The target is a bacterial methylated-DNA--[protein]-cysteine S-methyltransferase, possibly a single domain of it.

Target sequence: MVPPASEYKNLTPFQRRVYETVLLIRPGEVRSYKWVAKKAGFPGAHRAVGQALKRNPYIGIVPCHRVIKNDGSLGGFAKGEGAKRKLLKREGVDVK

Starting nanobody, numbered sequentially along the chain: EVQLVESGGGLVEAGGSLRLSCVASGLDILILSMAWFRQVPGQEREFVSHISPDGSSTYYADSVKGRFTISRDNAKNAMYLQMNELKPDDTAVYYCAAGMPPIDTVDIASEYTFWGQGTQVTVSS

The predicted pose of the binder on its target:
Amino acid sequence: MVPPASEYKNLTPFQRRVYETVLLIRPGEVRSYKWVAKKAGFPGAHRAVGQALKRNPYIGIVPCHRVIKNDGSLGGFAKGEGAKRKLLKREGVDVK
Amino acid sequence: EVQLVESGGGLVEAGGSLRLSCVASGLDILILSMAWFRQVPGQEREFVSHISPDGSSTYYADSVKGRFTISRDNAKNAMYLQMNELKPDDTAVYYCAAGMPPIDTVDIASEYTFWGQGTQVTVSS
């Protein structure tokens, strides 16, 4: 019996490392795009991290809403900044 | 903190059975592949078995096929290995691993990001 071909076939190695890294961010915590890039092994790739999170196929499981800009502002989110702010507020995080 | 915690190891006579468990905390395994690896001191980690995120696909090393069964319970954030017809050659430290390995590398330890501390299985003759 072989693993399903479709498990991760549409994800690049970069996307896999990013999503695994974001899974480490617990409820009530936030991390910057720069932090995620460094932790995933791609320091300096914070813009690419943003694109990978925008395309996150695991919304609600991979907590991309917990990744914010280095200055503490929200940044983008697949379902819009309002949705991101609501998710963070439910976790006890207020972002300006 | 992320923890994968194995349990269920121990000493068993050849021909016996053991059931290993791996419970994750601080990490939701729902979208992760899970695997068991084992290691004898002085040797590299050896692939034992893999299970896909939804449990629909399993893969076994030839040395354990037909004797071991991998399963998972995503509601309990857990993975299991039922080990039957144990042989002395199955003696090793068994490790739980999780990650997103590409389809053709599910048996490669370096493709898994999260690891447990291991549980000893000793099979006496």
């Amino acid at each position: 019996m072989v693993p399903p071909a479709s498990e991760y076939k549409n994800l690049t190695p970069f996307q896999r490392r990013v999503y695994e890294t974001v899974l480490l961010i617990r409820p009530g915590e936030v991390r910057s795009y720069k932090w995620v890039a460094k932790k995933a092994g791609f320091p300096g790739a914070h813009r690419a991290v943003g694109q990978a999170l925008k395309r996150n196929p695991y919304i609600g499981i991979v907590p991309c809403h917990r990744v914010i800009k280095n200055d503490g502002s929200l940044g983008g989110f697949a379902k819009g900044e309002g949705a991101k702010r609501k998710l963070l507020k439910r976790e006890g995080v207020d972002v300006k | 903190e992320v923890q994968l915690v194995e349990s269920g190891g121990g000493l068993v006579e050849a021909g016996g059975s053991l059931r290993l468990s791996c419970v994750a905390s601080g990490l939701d395994i729902l979208i992760l592949s899970m695997a068991w690896f084992r290691q004898v001191p002085g040797q590299e980690r050896e692939f034992v078995s893999h299970i896909s995120p939804d449990g629909s696909s399993t893969y076994y090393a030839d040395s354990v096929k037909g004797r071991f069964t991998i399963s998972r319970d995503n509601a309990k954030n857990a993975m299991y290995l039922q080990m039957n017809e144990l042989k002395p050659d199955d003696t090793a430290v068994y490790y739980c691993a999780a990650g997103m390995p590409p389809i053709d590398t599910v048996d490669i330890a370096s493709e898994y990001t999260f690891w447990g501390q291991g549980t000893q299985v000793t099979v006496s003759s």

All structures and changes in binding described here come from computation, and none has been measured.

Round 1 is S52R, in CDR2, and there is reason to expect that it makes binding neither stronger nor weaker. S52 rests against target E7. The arginine lies against target A5 instead, forming no salt bridge with the glutamate, and binder I103 leaves target P3. Nearby opposite charges need not pair up. The starting design remains the running best.

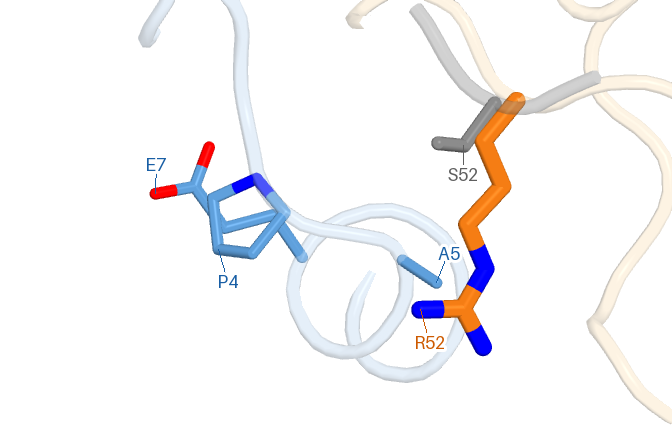
S52R with target P4, A5 and E7; in the close-ups the old side chain is gray, the new one orange and the target's residues blue. These views use one predicted model apiece and draw its polar contacts as dashes; the text follows the consensus of the predictions, so the two can differ.

In round 2, the binder with V106I, in CDR3, should bind about as avidly as the running best. The valine touches target P3, while the isoleucine finds no lasting partner. The pose shifts: binder I103 leaves target P3, P4 and A5, and binder L30 and D54 meet target V2. These N-terminal contacts seem interchangeable at little cost. V106 stays.

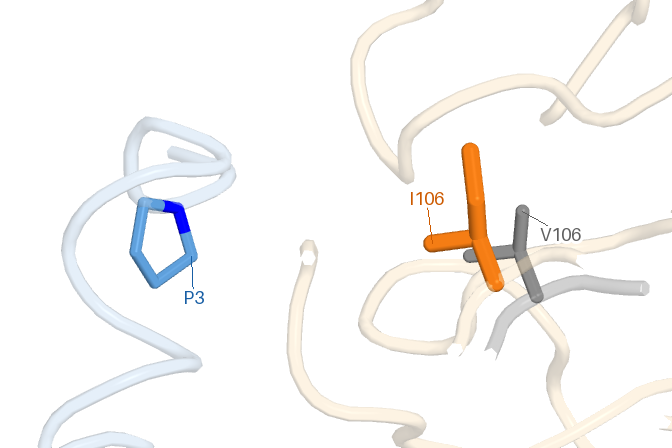
V106I with target P3.

With P53E, in CDR2, round 3 predicts that the binder's hold loosens greatly. The proline sits against target E7 and Y8, but the variant cannot be placed reliably on the target. Repulsion is a plausible cause, since the new carboxylate would join binder D54, already close to the like-charged target E7. The substitution is dropped.

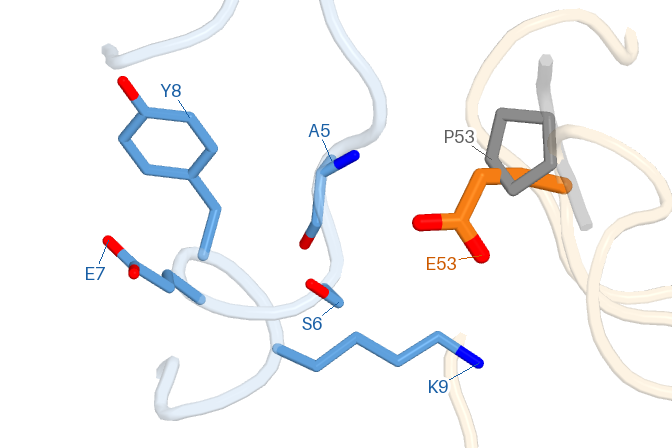
P53E with target A5, S6, E7, Y8 and K9.

Round 4 brings I31F, in CDR1, which is expected to make binding much weaker. I31 hydrogen bonds through its backbone to target Y8 and nestles against target Y58 and I61. The phenylalanine variant has no dependable bound structure, perhaps because this hydrophobic site cannot accommodate a rigid ring. I31 stays.

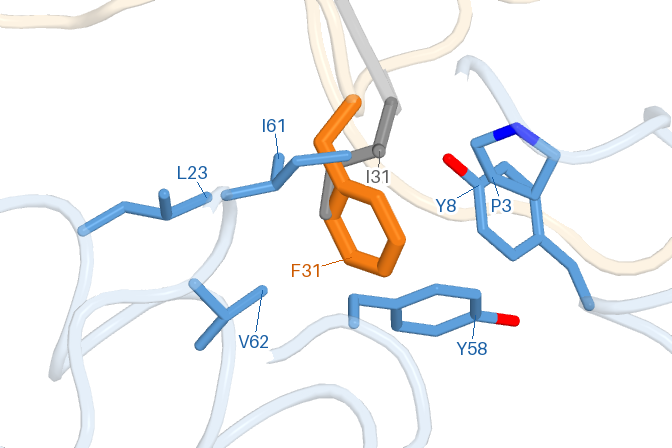
I31F with target P3, Y8, L23, Y58, I61 and V62.

In round 5, the binder with L27F, also in CDR1, should bind more avidly than the running best. The leucine lies against target L23, whereas the phenylalanine only grazes it, so the contacts do not explain the gain. A large nonpolar side chain is at least chemically suited to the neighboring target leucines, L23 and L24. L27F becomes the running best.

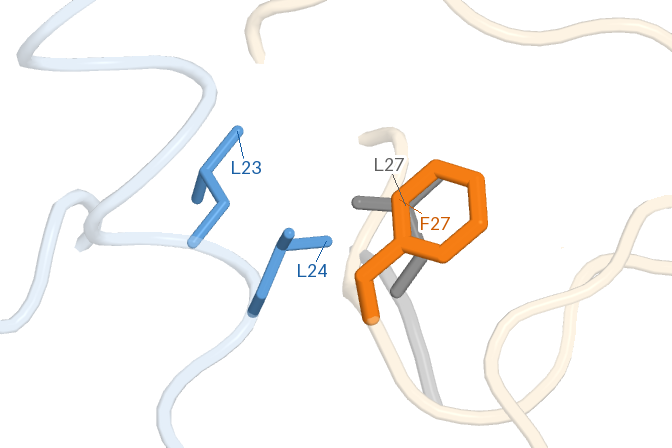
L27F with target L23 and L24.

With F114Y, in CDR3, the modelled hold loosens in round 6. Both rings cover target E20 and L24, and the tyrosine adds a hydrogen bond to the E20 backbone. Binder E1 also gains a backbone hydrogen bond to target R26. However, binder M100 loses its backbone hydrogen bond to target R16, and binder T113 no longer presses against E20. Accommodating the hydroxyl may cost more than it returns, and F114 stays.

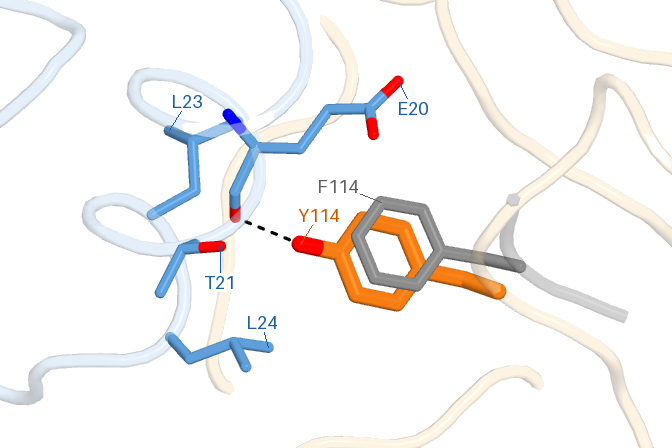
F114Y with target E20, T21, L23 and L24.

Round 7 is H50Y, in CDR2, and predicted binding is essentially neither stronger nor weaker. The histidine only brushes target P4, and the tyrosine only brushes target A5. Neither ring is really engaged, which probably explains the indifference. The substitution is not carried forward.

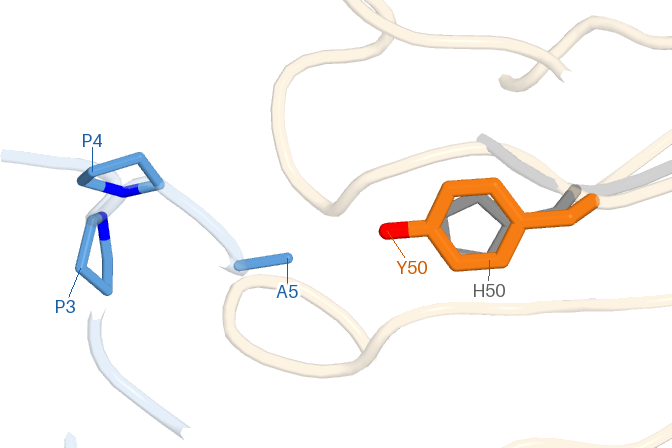
H50Y with target P3, P4 and A5.

In round 8, the binder with P53S should bind more avidly than the running best. By now the proline makes only glancing contact with target E7 and Y8. Serine hydrogen bonds to E7 through both side chain and backbone. Binder S33 also gains a hydrogen bond to E7, while binder Y59 meets target P4 and binder P101 meets target Y8. Unlike proline or glutamate, serine offers a neutral hydroxyl donor, a likely match for an acidic partner. The running best is now L27F+P53S.

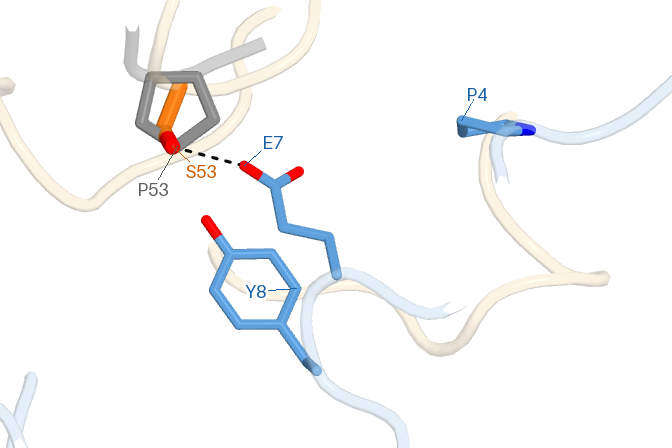
P53S with target P4, E7 and Y8.

With S33D, in CDR1, round 9 predicts a far looser hold. S33 hydrogen bonds to target E7 and, through its backbone, to target Y8. No credible complex emerges for the aspartate variant. Replacing a donor with a negative charge beside E7 probably turns attraction into repulsion. The substitution is dropped.

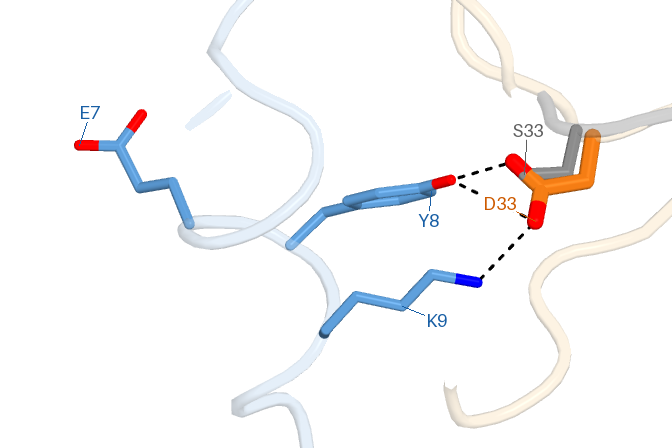
S33D with target E7, Y8 and K9.

Round 10 is S33L, and there is reason to expect that it makes binding much weaker. Leucine keeps the backbone hydrogen bond to target Y8 and leans on Y8 and E7, but cannot replace the hydroxyl's bond to E7. The binder shifts, with I31 and L32 leaving target L23 and Y59 leaving target P4. Taken with the aspartate, this suggests that the site needs a small, uncharged side chain. S33 stays.

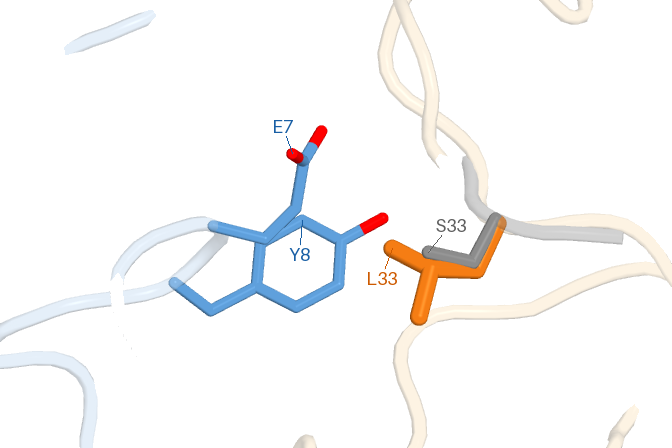
S33L with target E7 and Y8.

In round 11, the binder with G99D, in CDR3, should bind far less avidly than the running best. The glycine lies just within reach of target Y8 and E20, and the aspartate leaves the binding mode unresolved. Charge near E20, crowding or lost backbone freedom could each be responsible. A residue with little contact can still be hard to replace, and G99 stays.

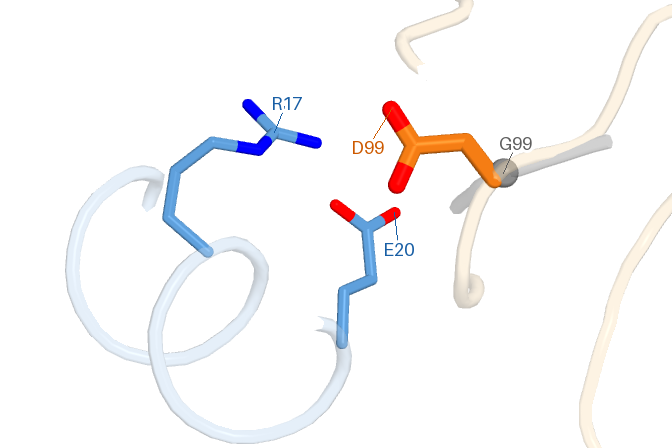
G99D, with the variant overlaid on the earlier design's pose, and target R17 and E20.

With M100Q, in CDR3, the computed hold loosens sharply in round 12. M100 fits against target Y8, R16 and E20, with backbone hydrogen bonds to the latter two. The glutamine variant yields no trustworthy placement. The two side chains are similar in length, so the likely problem is a polar amide where a nonpolar thioether was tucked in. M100 stays.

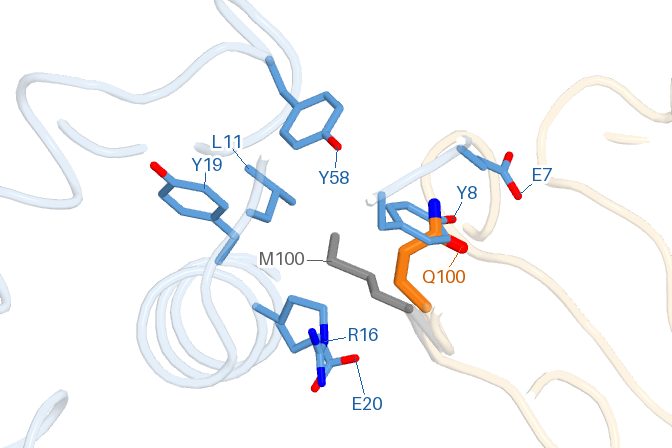
M100Q, with the variant overlaid on the earlier design's pose, and target E7, Y8, L11, R16, Y19, E20 and Y58.

Round 13 is I31L, which is expected to make binding weaker. In the running best, I31 reaches target L23 as well as Y58 and I61. Leucine keeps Y58, I61 and the backbone hydrogen bond to target Y8, but misses L23. Binder Y59 and V106 leave target P4, which binder S57 picks up, and binder I103 leaves target S6. Alongside I31F, this suggests that shape matters here as well as hydrophobicity. I31 stays.

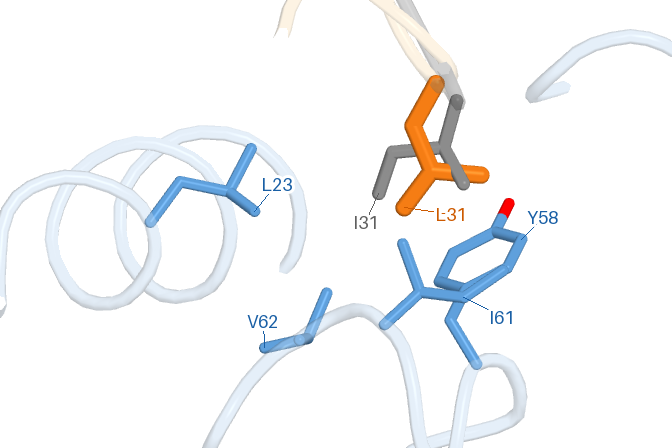
I31L with target L23, Y58, I61 and V62.

In round 14, the binder with T113Q, in CDR3, should bind less avidly than the running best. Threonine hydrogen bonds to target R17 and E20. Glutamine keeps the bond to R17 and still touches E20, but no longer hydrogen bonds to it. The short hydroxyl-bearing side chain appears better placed for the glutamate than a long, flexible amide. T113 stays.

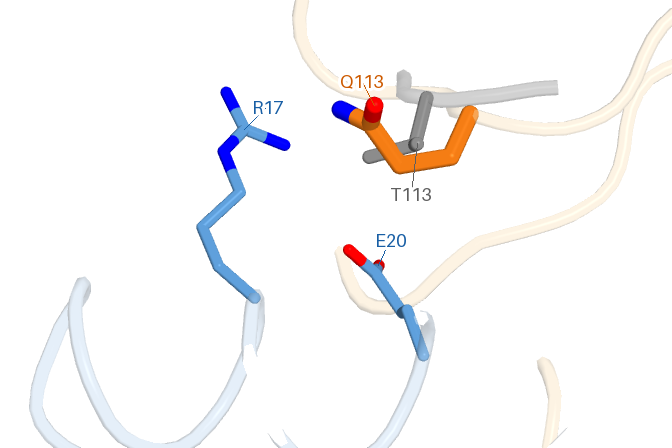
T113Q with target R17 and E20.

With V106F, the predicted hold is about unchanged in round 15. The valine now touches target P4, whereas the phenylalanine settles on nothing, and binder P101 loses contact with target Y8. As with V106I, giving up this position's contact costs little, suggesting that it is peripheral. The substitution is not adopted.

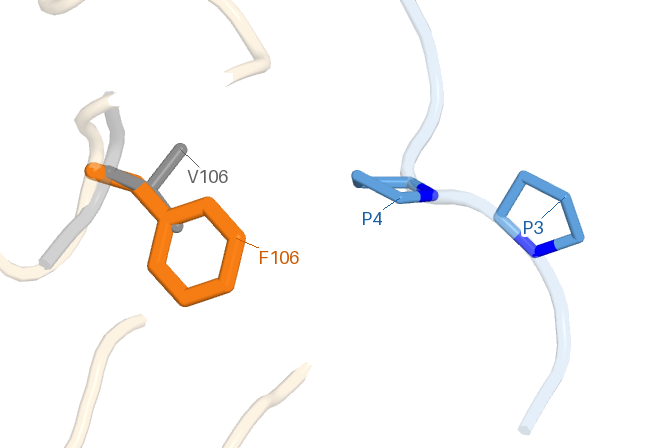
V106F with target P3 and P4.

Round 16 is S53G, and there is reason to expect that it makes binding weaker. Glycine retains neither of serine's hydrogen bonds to target E7. The binder shifts, and its S33 also loses E7, its I31 leaves target L23 and its Y59 leaves target P4. Binder L30 and I31 meet target V2 and P3, respectively. Serine's advantage thus seems to involve more than removing proline, perhaps its hydroxyl or a backbone less mobile than glycine's. S53 stays.

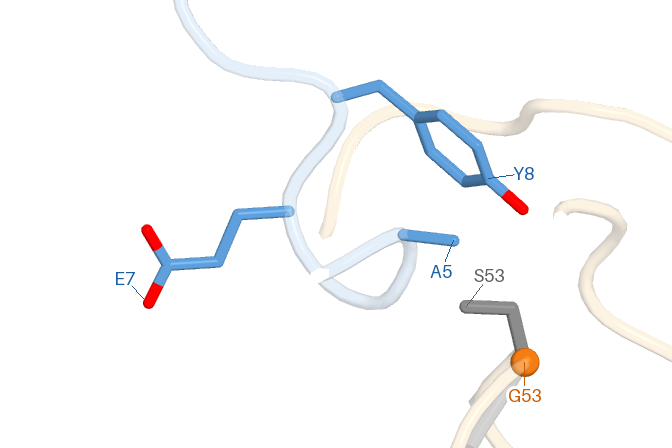
S53G with target A5, E7 and Y8.

In round 17, the binder with P101V, in CDR3, should bind more avidly than the running best. Proline rests on target Y8, which valine merely skims, but neighboring binder M100 now also reaches target Y19 and Y58. Binder S33 loses its hydrogen bond to target E7, binder Y59 leaves target P4 and binder I103 leaves target S6. The benefit may be indirect, with removal of the proline ring letting M100 seat more fully. The running best becomes L27F+P53S+P101V.

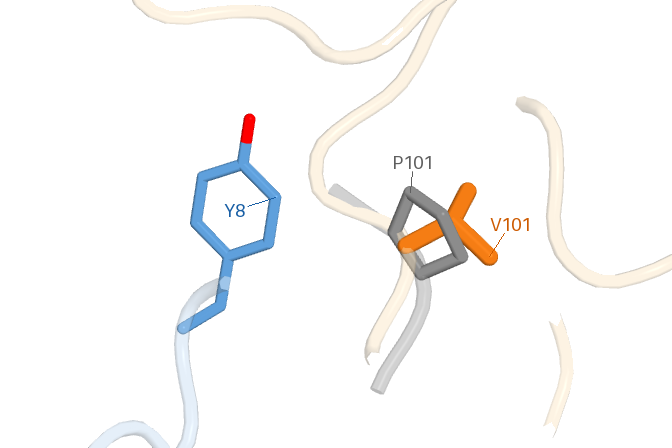
P101V with target Y8.

With F27R, round 18 predicts a much looser hold. In the running best, F27 lies against target L24. Arginine moves to target L23, touching it and hydrogen bonding to its backbone, while binder L30 loses target I61. The new bond apparently cannot compensate for putting a charge on a hydrophobic patch. F27 stays.

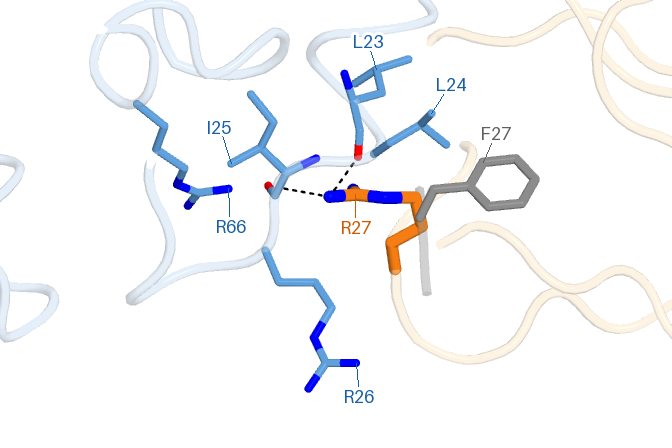
F27R with target L23, L24, I25, R26 and R66.

The best design overall is L27F+P53S+P101V, with a confidently modelled interface and predicted binding far stronger than that of the starting nanobody.

Final sequence: EVQLVESGGGLVEAGGSLRLSCVASGFDILILSMAWFRQVPGQEREFVSHISSDGSSTYYADSVKGRFTISRDNAKNAMYLQMNELKPDDTAVYYCAAGMVPIDTVDIASEYTFWGQGTQVTVSS

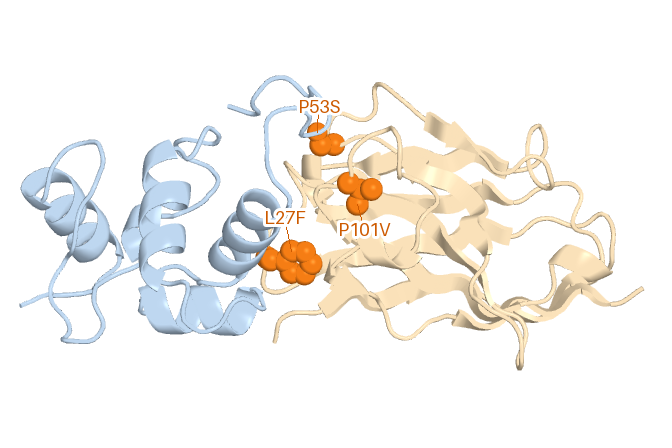
The whole final complex, with the target pale blue, the binder pale orange and the side chains that differ from the start as orange spheres.

For this target, the predictions favor an interface carried by CDR1 and CDR3. Binder M100 supplies a long nonpolar side chain among target Y8, R16, Y19, E20 and Y58, with G99 before it and valine preferred to proline after it. Binder I31 fits target L23, Y58 and I61 better than leucine or phenylalanine, flanked by binder L30 and L32. Binder F27 and F114 provide nonpolar rings against target L24.

On the polar side, the predictions favor small hydroxyl-bearing residues: binder S33 against target Y8, binder T113 bonded to target E20, and serine at binder position 53, although its bonds to target E7 are not among the final contacts. Binder E111 forms a salt bridge with target R16 in the final model, but is untested by substitution.

The models disfavor acidic residues at binder positions 33, 53 and 99, near target E7 and E20, along with leucine at 33, glycine at 53, glutamine at 100 or 113, arginine at 27 and tyrosine at 114. The substitutions tried at 50, 52 and 106, facing the target's N-terminus, make little predicted difference.